# Designing a minibinder against a strand of an OmpA family protein

An exposed β-strand poses a particular chemical problem. Its backbone offers hydrogen bonds that water can also satisfy, so a binder must match their geometry while accommodating a mixture of hydrophobic and charged side chains. Here the strand and its neighbouring polar loops belong to an OmpA family protein from Pseudomonadota.

Target sequence: MTTGGKEVWVRVDPEIFSAPTQSYKLSIVEVAALKQVVTANKLLEELDKNGFIALYINFDTGKWDLKADGQATVREIAAALKSAPALKIAIEGHTDNVGQAAANKTLSQRRAQSVMAAIVAGGVDAGRLSAAGFGQERPVADNRGEEGRSKNRRVELVKR

Starting 75-residue minibinder: QEYKRREIDVGKYNKSDSMEEVAELIIKDIKRILGEEALKEMEYNAYEDEIDGKPTWVFFFRLSNHLFVDVIIIL

Predicted starting complex, target first:
């Protein structure tokens, strides 16, 4: 039993007791799939108003095959282009910055080409379209968080 | 878009560790916390950045289209 009548006050600075080990925090993020309602009329409106529209088509990681939602979106794109015969569109693929930049550029090109091929299959003349991939080179949001990365993973239709 | 975020303060590294060595530590923590299946299709990036004039390491892992891990270390 320590019975000393007085406490010795030692000033404890947290920095003095810091170990050479440092800490990091894991931020685990679960994200619902992006839901975007795409109609031919909305596409035409956005292209006329803004000159472009961003599309959030769900692709499997590292893949470029269009799934059911992407096929539905392409049907609306084809309908919009058929209703506006003078309209010409650049299809531009974009990624976030996860993975290798060169691989992301190739992936975005493949995805833009898949979208173009599906529009052409829907009866639109290929001469009205172009397809390019920009990988991670043209972010529209901060890649340091998943909220921004999801906005960067997009296909843009740009009026020519 | 709906996000659910959970933070876990359990990772440790040495000041002398490289960014690559720290990434390996994070991968071990992901395996321990989320299981080996979480690593099956994992991709990640690690790079240097700057926050408020301080050098910063940024790590982000895509475990699936719906599950991600972020780690930010201000040096």
């Amino acid at each position: 039993m320590t019975t000393g009548g007085k406490e010795v006050w030692v000033r404890v600075d947290p920095e003095i007791f810091s170990a050479p080990t440092q800490s990091y925090k894991l931020s685990i993020v679960e994200v619902a799939a992006l839901k975007q309602v795409v109609t031919a009329n909305k596409l035409l409106e956005e292209l006329d108003k803004n000159g472009f529209i961003a599309l959030y088509i769900n692709f499997d990681t590292g893949k470029w095959d269009l799934k059911a939602d992407g096929q539905a979106t392409v049907r609306e794109i084809a309908a919009a282009l058929k209703s506006a015969p003078a309209l010409k569109i650049a299809i531009e693929g974009h990624t976030d910055n996860v993975g290798q930049a060169a691989a992301n550029k190739t992936l975005s090109q493949r995805r833009a080409q898949s979208v173009m091929a599906a529009i052409v299959a829907g009866g639109v003349d290929a001469g009205r379209l172009s397809a390019a991939g920009f990988g991670q080179e043209r972010p529209v949001a901060d890649n340091r968080g998943e909220e921004g990365r999801s906005k960067n993973r997009r296909v843009e239709l740009v009026k020519r | 878009q709906e996000y659910k975020r959970r933070e876990i303060d359990v990772g440790k590294y040495n000041k002398s560790d490289s960014m690559e060595e720290v990434a390996e530590l994070i991968i071990k923590d992901i395996k321990r916390i989320l299981g080996e299946e979480a690593l099956k299709e994992m991709e990640y990036n690690a790079y240097e950045d700057e926050i408020d004039g301080k050098p910063t390491w940024v790590f982000f892992f895509r475990l699936s289209n719906h599950l991600f891990v972020d780690v930010i270390i201000i040096l």

All structures and binding effects described here are computed rather than measured.

In the starting complex, binder strands 1 and 4 pair with the target strand running from T21 to A32. Helix 1 meets target Y24, while strands 2 and 3 reach the target loops around V98 and R144. Residues belong to the binder unless identified as the target's. Each round mutates the template, the best design so far, and only an improvement replaces it.

## Round 1

In silico, D29→I with L67→M should lower affinity for the target. In the template, helix residue D29 hydrogen-bonds to target Y24, while L67 on strand 4 only grazes target I28, V29 and E30. The variant cannot be placed reliably. Isoleucine has no side-chain acceptor for the tyrosine hydroxyl, a plausible cost, although the methionine may also contribute.

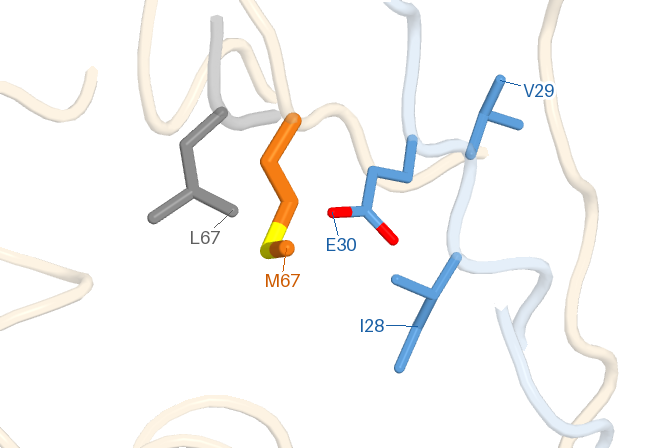
L67→M beside target I28, V29 and E30, with the old side chain in gray, the new one in orange and target residues in blue. Dashes in these pictures mark polar contacts in a single prediction; the description keeps to bonds found in a majority of the models.

## Round 2

Our model estimates that K4→R with F68→Q leaves binding essentially unchanged, so the template stays. Both positions keep their backbone hydrogen bonds, to target E30 and V29 respectively. Glutamine gives up the ring's packing against target V31 and E146, while elsewhere K15 gains a backbone bond to target P20. Preserved strand pairing may explain the tolerance.

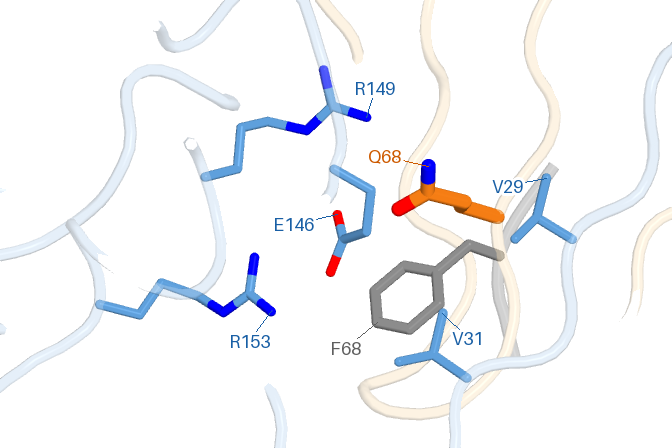
F68→Q near target V29, V31 and E146.

## Round 3

Swap in D9→E, F60→Y and N65→Q, and the design is predicted to bind much like the template. E9 loosens its contact with target K25. On strand 3, Y60 still rests against target V98 and R149 but no longer N97. Loop residue Q65 keeps the bond to the target F59 backbone and loses that to T61. These losses appear inexpensive, or are offset by new packing between D29 and target L26.

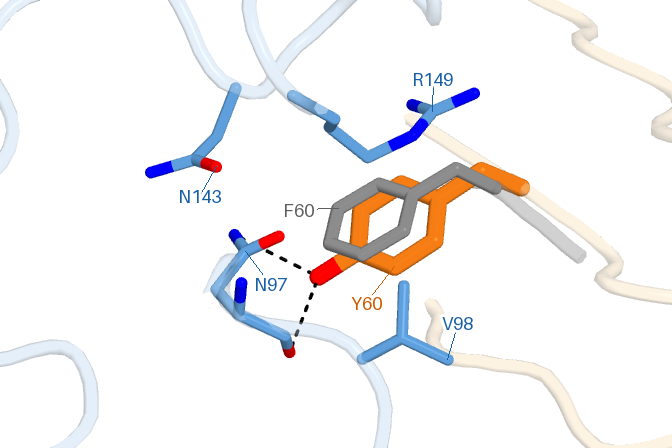
F60→Y among target N97, V98, N143 and R149.

## Round 4

What R6→K, V10→A and E43→D produce is essentially unaltered predicted binding. K6 retains backbone pairing with target I28 but loses the side-chain packing. A10 gains a backbone bond to target Y24 and contact with L26, perhaps because a smaller residue lets strand 1 approach. Position 43 remains peripheral, and Y13 loses packing against target S23 and Y24, so gains and losses may cancel.

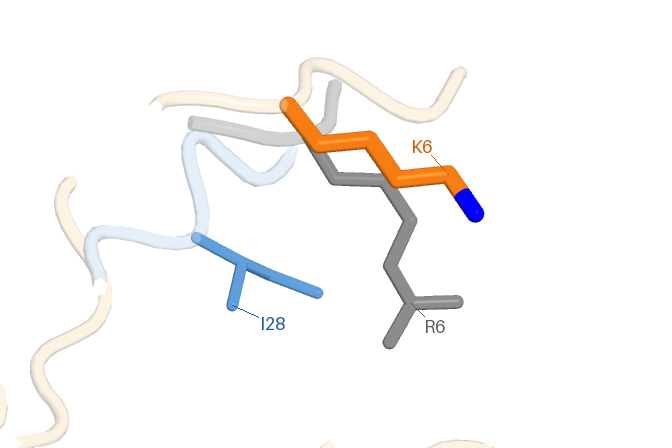
R6→K beside target I28.

## Round 5

In silico, Y13→E, H66→L and F68→T should weaken binding. The template's Y13 lies against target Q22, S23 and Y24, while H66 and F68 hold the other end of the strand, around target V31. No dependable complex emerges for the variant. Removing rings at both ends probably sacrifices too much packing, but the individual effects cannot be separated.

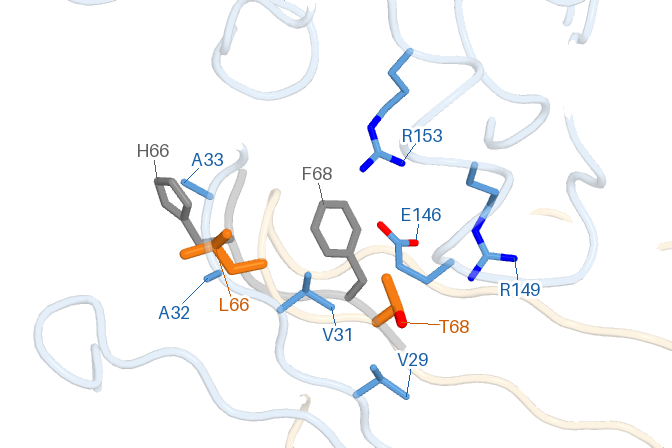
H66→L and F68→T near target V29, V31, A33 and E146.

## Round 6

Our model estimates that Y13→S, V69→A, D70→I and I73→F diminish binding. On the template's strand 4, V69 contacts target L26, D70 forms a salt bridge with target R149, and I73 meets target Y24. The new arrangement is uncertain, but isoleucine cannot supply that charge pair, and the smaller residues at 13 and 69 would offer less packing surface.

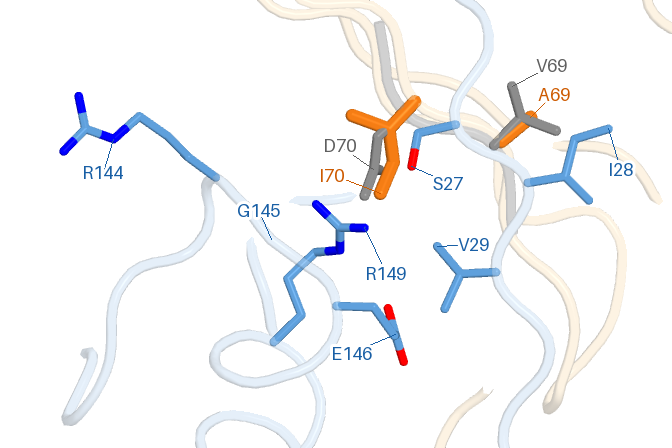
D70→I and V69→A, overlaid on the earlier pose, near target S27, I28 and R149.

## Round 7

Introduce Y13→N and I26→W, and the design ends up a weaker predicted binder. Both original residues lean on target Y24, one from strand 1 and the other from the helix. Asparagine may cover the ring too little, or tryptophan may crowd it. Without a trustworthy bound structure, either reading remains possible.

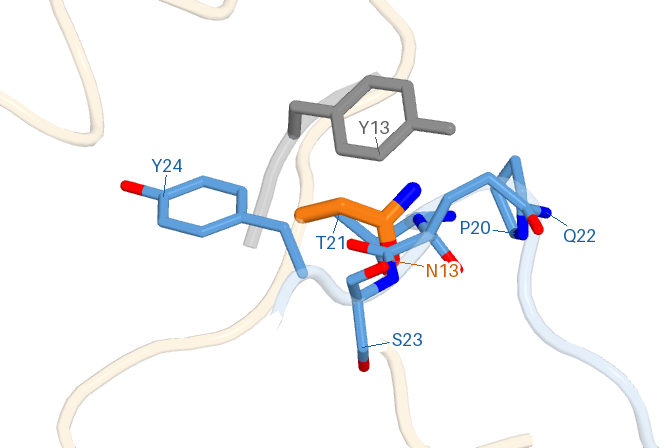
Y13→N, overlaid on the earlier pose, along target P20 to Y24.

## Round 8

What R6→W, V10→W and I73→W produce is weaker computed binding. In the template, R6 lies across target I28, while I73 contacts target Y24 and V10 brushes it. The variant has no well-defined position on the target. Although these surfaces are largely hydrophobic, they may lack room for so many bulky indole rings.

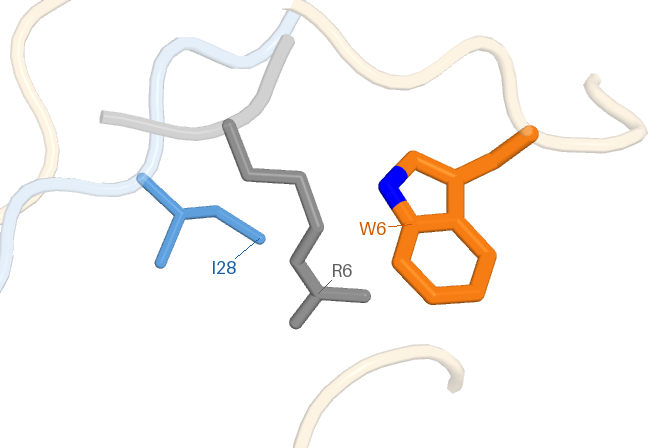
R6→W, overlaid on the earlier pose, beside target I28.

## Round 9

In silico, E2→D, R6→F, Y13→N and L67→P should reduce affinity. E2, R6 and Y13 originally pair with the backbone of target A32, I28 and Q22, and the variant's contacts are unresolved. Proline lacks an amide hydrogen and could distort strand 4, though the renewed loss of Y13 is another candidate.

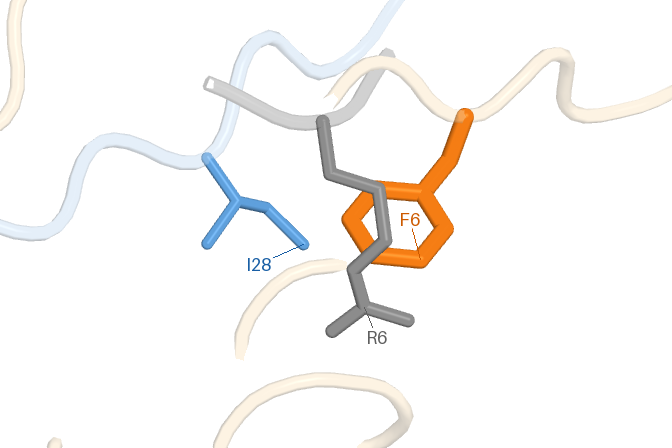
R6→F, overlaid on the earlier pose, next to target I28.

## Round 10

Our model estimates that K12→L with V69→L impairs binding. K12 only skirts target Q22 to Y24, whereas V69 sits against target L26. Leucine at 69 preserves hydrophobicity but alters length and branching, which might disturb the fit. No reliable complex is available to settle the cause.

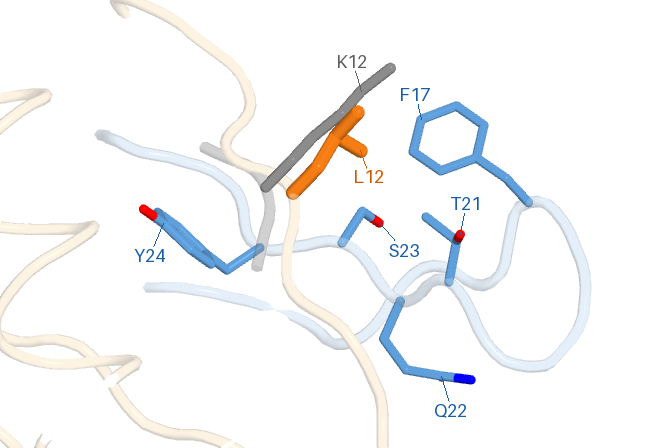
K12→L near target F17 and T21 to Y24.

## Round 11

Swap in K12→T, L25→F and F68→M, and expected binding stays level with the template. T12 gains contact with target T21, while position 25 loses its backbone bond to target Y24. M68 keeps its pairing with target V29 and packing against E146, but not V31. Together with round 2, this suggests that position 68 need not be aromatic.

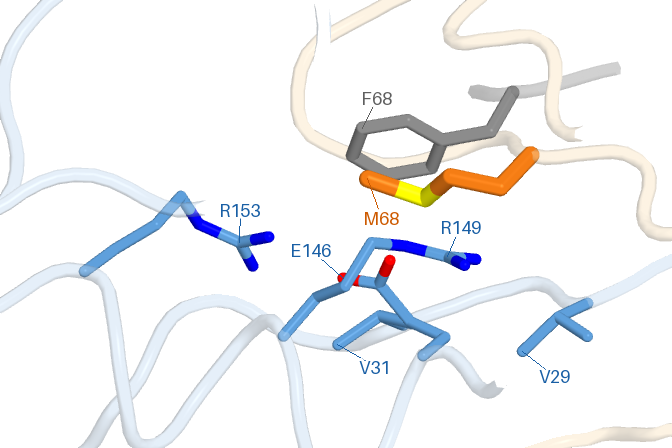
F68→M near target V29, V31 and E146.

## Round 12

What E2→L and K4→R produce is no appreciable change in predicted binding. Their backbone bonds to target A32 and E30 both persist. Because these contacts use main-chain atoms, they plausibly survive even the exchange of an acid for a hydrocarbon.

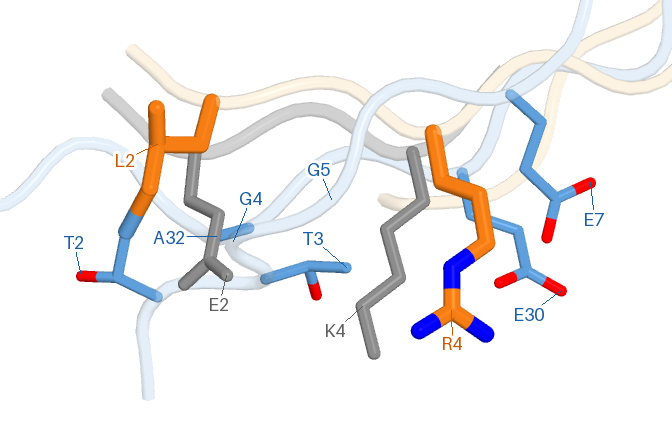
E2→L and K4→R near target E30, A32 and T2 to G5.

## Round 13

In silico, R6→A, D9→G and R62→F should lower affinity. R6 and D9 originally rest against target I28 and K25, and R62 on strand 3 forms a salt bridge with target D96. The variant's placement is doubtful. Phenylalanine would remove a possible repulsion from target R153 but also forfeit the bridge, while glycine may loosen strand 1.

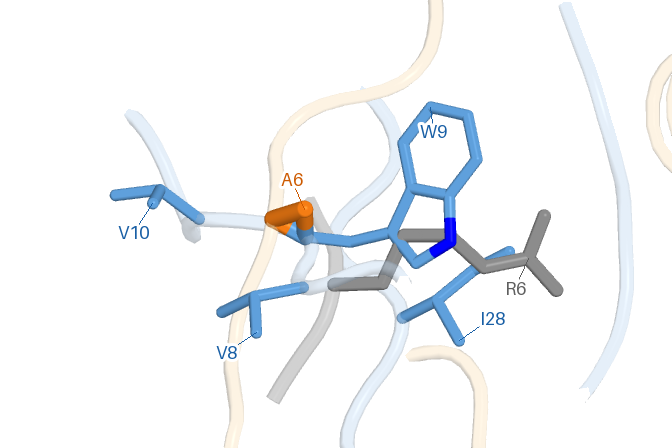
R6→A near target V8, W9, V10 and I28.

## Round 14

Our model estimates that Q1→S, Y3→I, R5→D and E7→R boost binding, and this variant becomes the template. S1 hydrogen-bonds to target E146 and R153 in place of A32 and S150. I3 preserves the tyrosine's packing against target V29 and E147, though not its other contacts.

The middle of strand 1 slips by one residue. Positions 5 and 7 give up salt bridges with target E147 and K25. D5 now pairs with the backbone of target E30, despite their like charges, and R7 takes over target I28 from R6. K4 gains a salt bridge with target E30 and packing against V31 and A32. The benefit may come from this new register as a whole, since no mutation is tested alone.

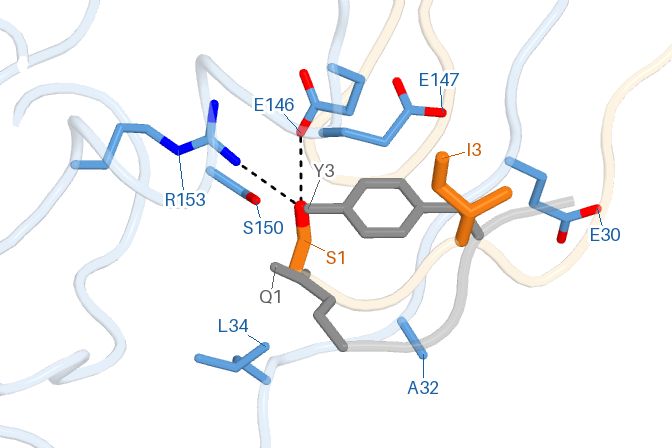
Q1→S and Y3→I near target E146, E147, S150 and R153, with the old binder overlaid on the new pose.

## Round 15

Swap in E41→D, V58→F and H66→E, and the design becomes a far stronger predicted binder, so all three are carried forward. F58 rests against target R144 as valine did, but its ring could offer more surface and a cation–π interaction. E66 keeps the backbone pairing with target V31 while losing histidine's additional hydrogen bond. D41 just reaches target T61, and N65 gains a bond to the target F59 backbone. These modest changes do not fully explain so large a gain.

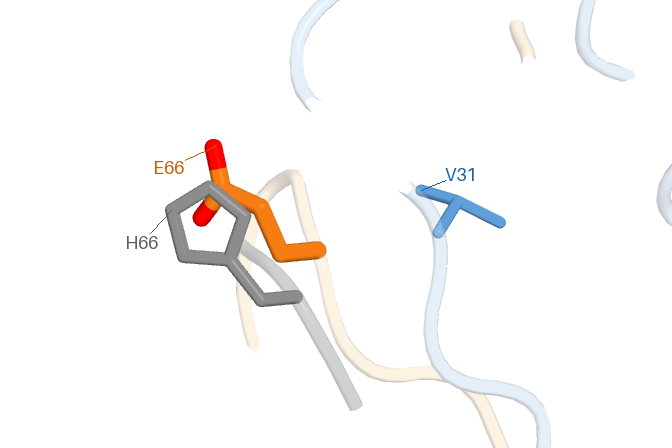
H66→E beside target V31.

## Round 16

What L25→I, I30→Y and F60→S produce is much weaker modelled binding. In the template, F60 lies against target R144 and R149, the L25 backbone bonds to target Y24, and I30 lightly contacts target L26. No credible bound arrangement is found. Serine may leave too little hydrophobic surface on strand 3, or tyrosine may crowd the packing of the helix.

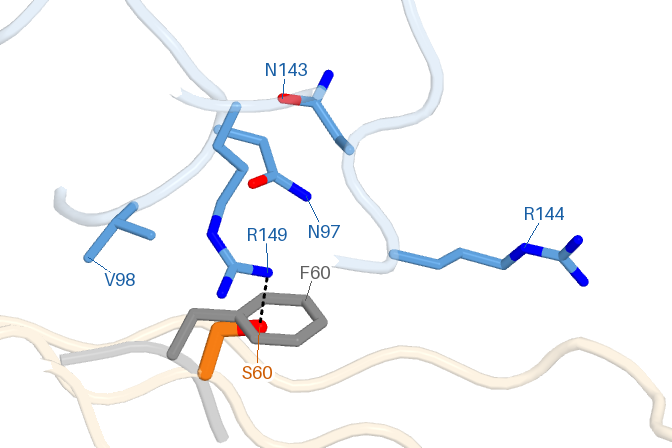
F60→S among target N97, V98, R144 and R149.

## Round 17

In silico, L25→V with F60→L should raise affinity, and both enter the template. V25 loses the backbone bond to target Y24, and L60 only grazes the target arginines that phenylalanine covered. Elsewhere, K15 gains packing against target Q22, and I33 against target L26. The mutated residues' own contacts do not explain the improvement, which may reflect a small resettling of the binder.

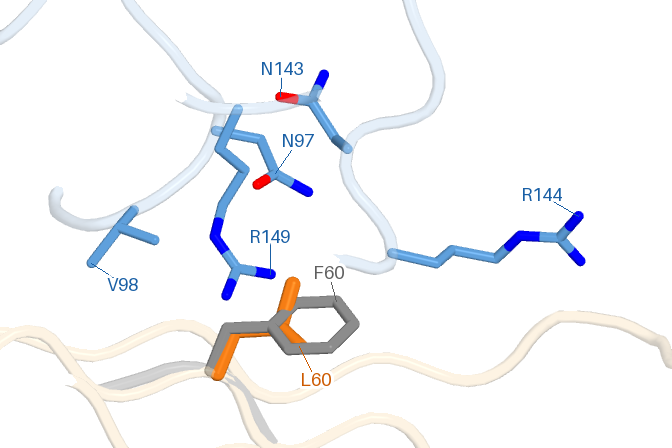
F60→L among target N97, V98, R144 and R149.

## Round 18

Our model estimates that K12→L with Y13→S greatly diminishes binding, so the template is retained. Position 13 loses its backbone bond to target Q22 and its packing against Q22 and Y24. The binder shifts, bringing L12 against target F17 and leaving S13 loosely near target I16 and F17. Even the distant pairing with target E30 and A32 is disrupted. Y13 may help fix the alignment, although K12→L also appears in the unfavourable round 10.

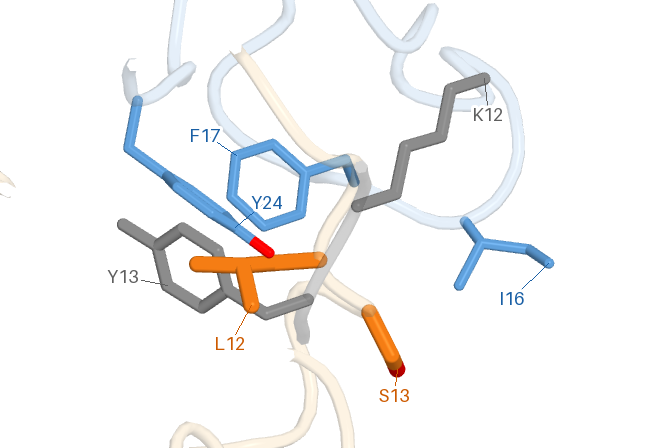
Y13→S and K12→L near target I16, F17 and Y24, with the old binder overlaid on the new pose.

## The final design and what the target favours

The best design is that of round 17, which is predicted to bind far better than the start and has a confidently modelled interface. It carries Q1→S, Y3→I, R5→D, E7→R, L25→V, E41→D, V58→F, F60→L and H66→E.

Final sequence: SEIKDRRIDVGKYNKSDSMEEVAEVIIKDIKRILGEEALKDMEYNAYEDEIDGKPTWFFLFRLSNELFVDVIIIL

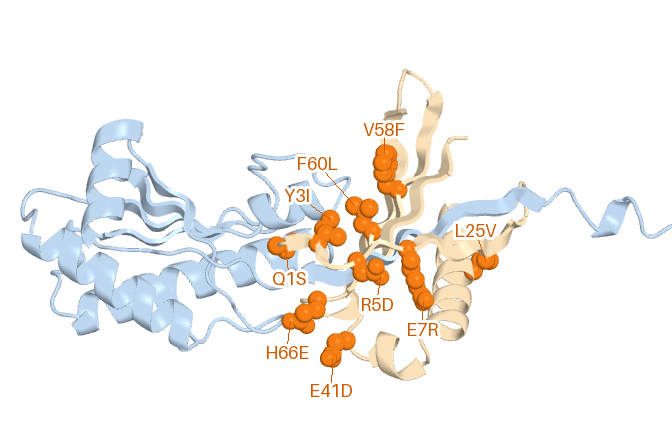
The final complex, with the target in pale blue, the binder in pale orange and side chains that differ from the start as orange spheres.

The predictions favour a binder that pairs with both edges of the target strand. Strand 1 follows it from target A32 to Q22, in a register that puts R7 against target I28 and lets R6 form a salt bridge with target E147. On the other edge, E66, F68 and D70 pair with target V31, V29 and S27. Positions 2, 4 and 68 tolerate some side-chain variation when this pairing survives.

Around target Y24 and L26, the favoured arrangement combines an aromatic Y13, a hydrogen-bond acceptor at 29, and moderately sized aliphatic residues at 26, 33, 69, 71 and 73. At the charged patches, it sets F58 against target R144, R62 against target D96, and D70 against target R149, with leucine sufficient at 60.

Because every round combines mutations, these assignments remain inferences. Within that limit, the predictions argue against replacing Y13, crowding target Y24 with tryptophan, exchanging the polar partners at 29, 62 and 70 for hydrophobic residues, and introducing proline or glycine into the pairing strands.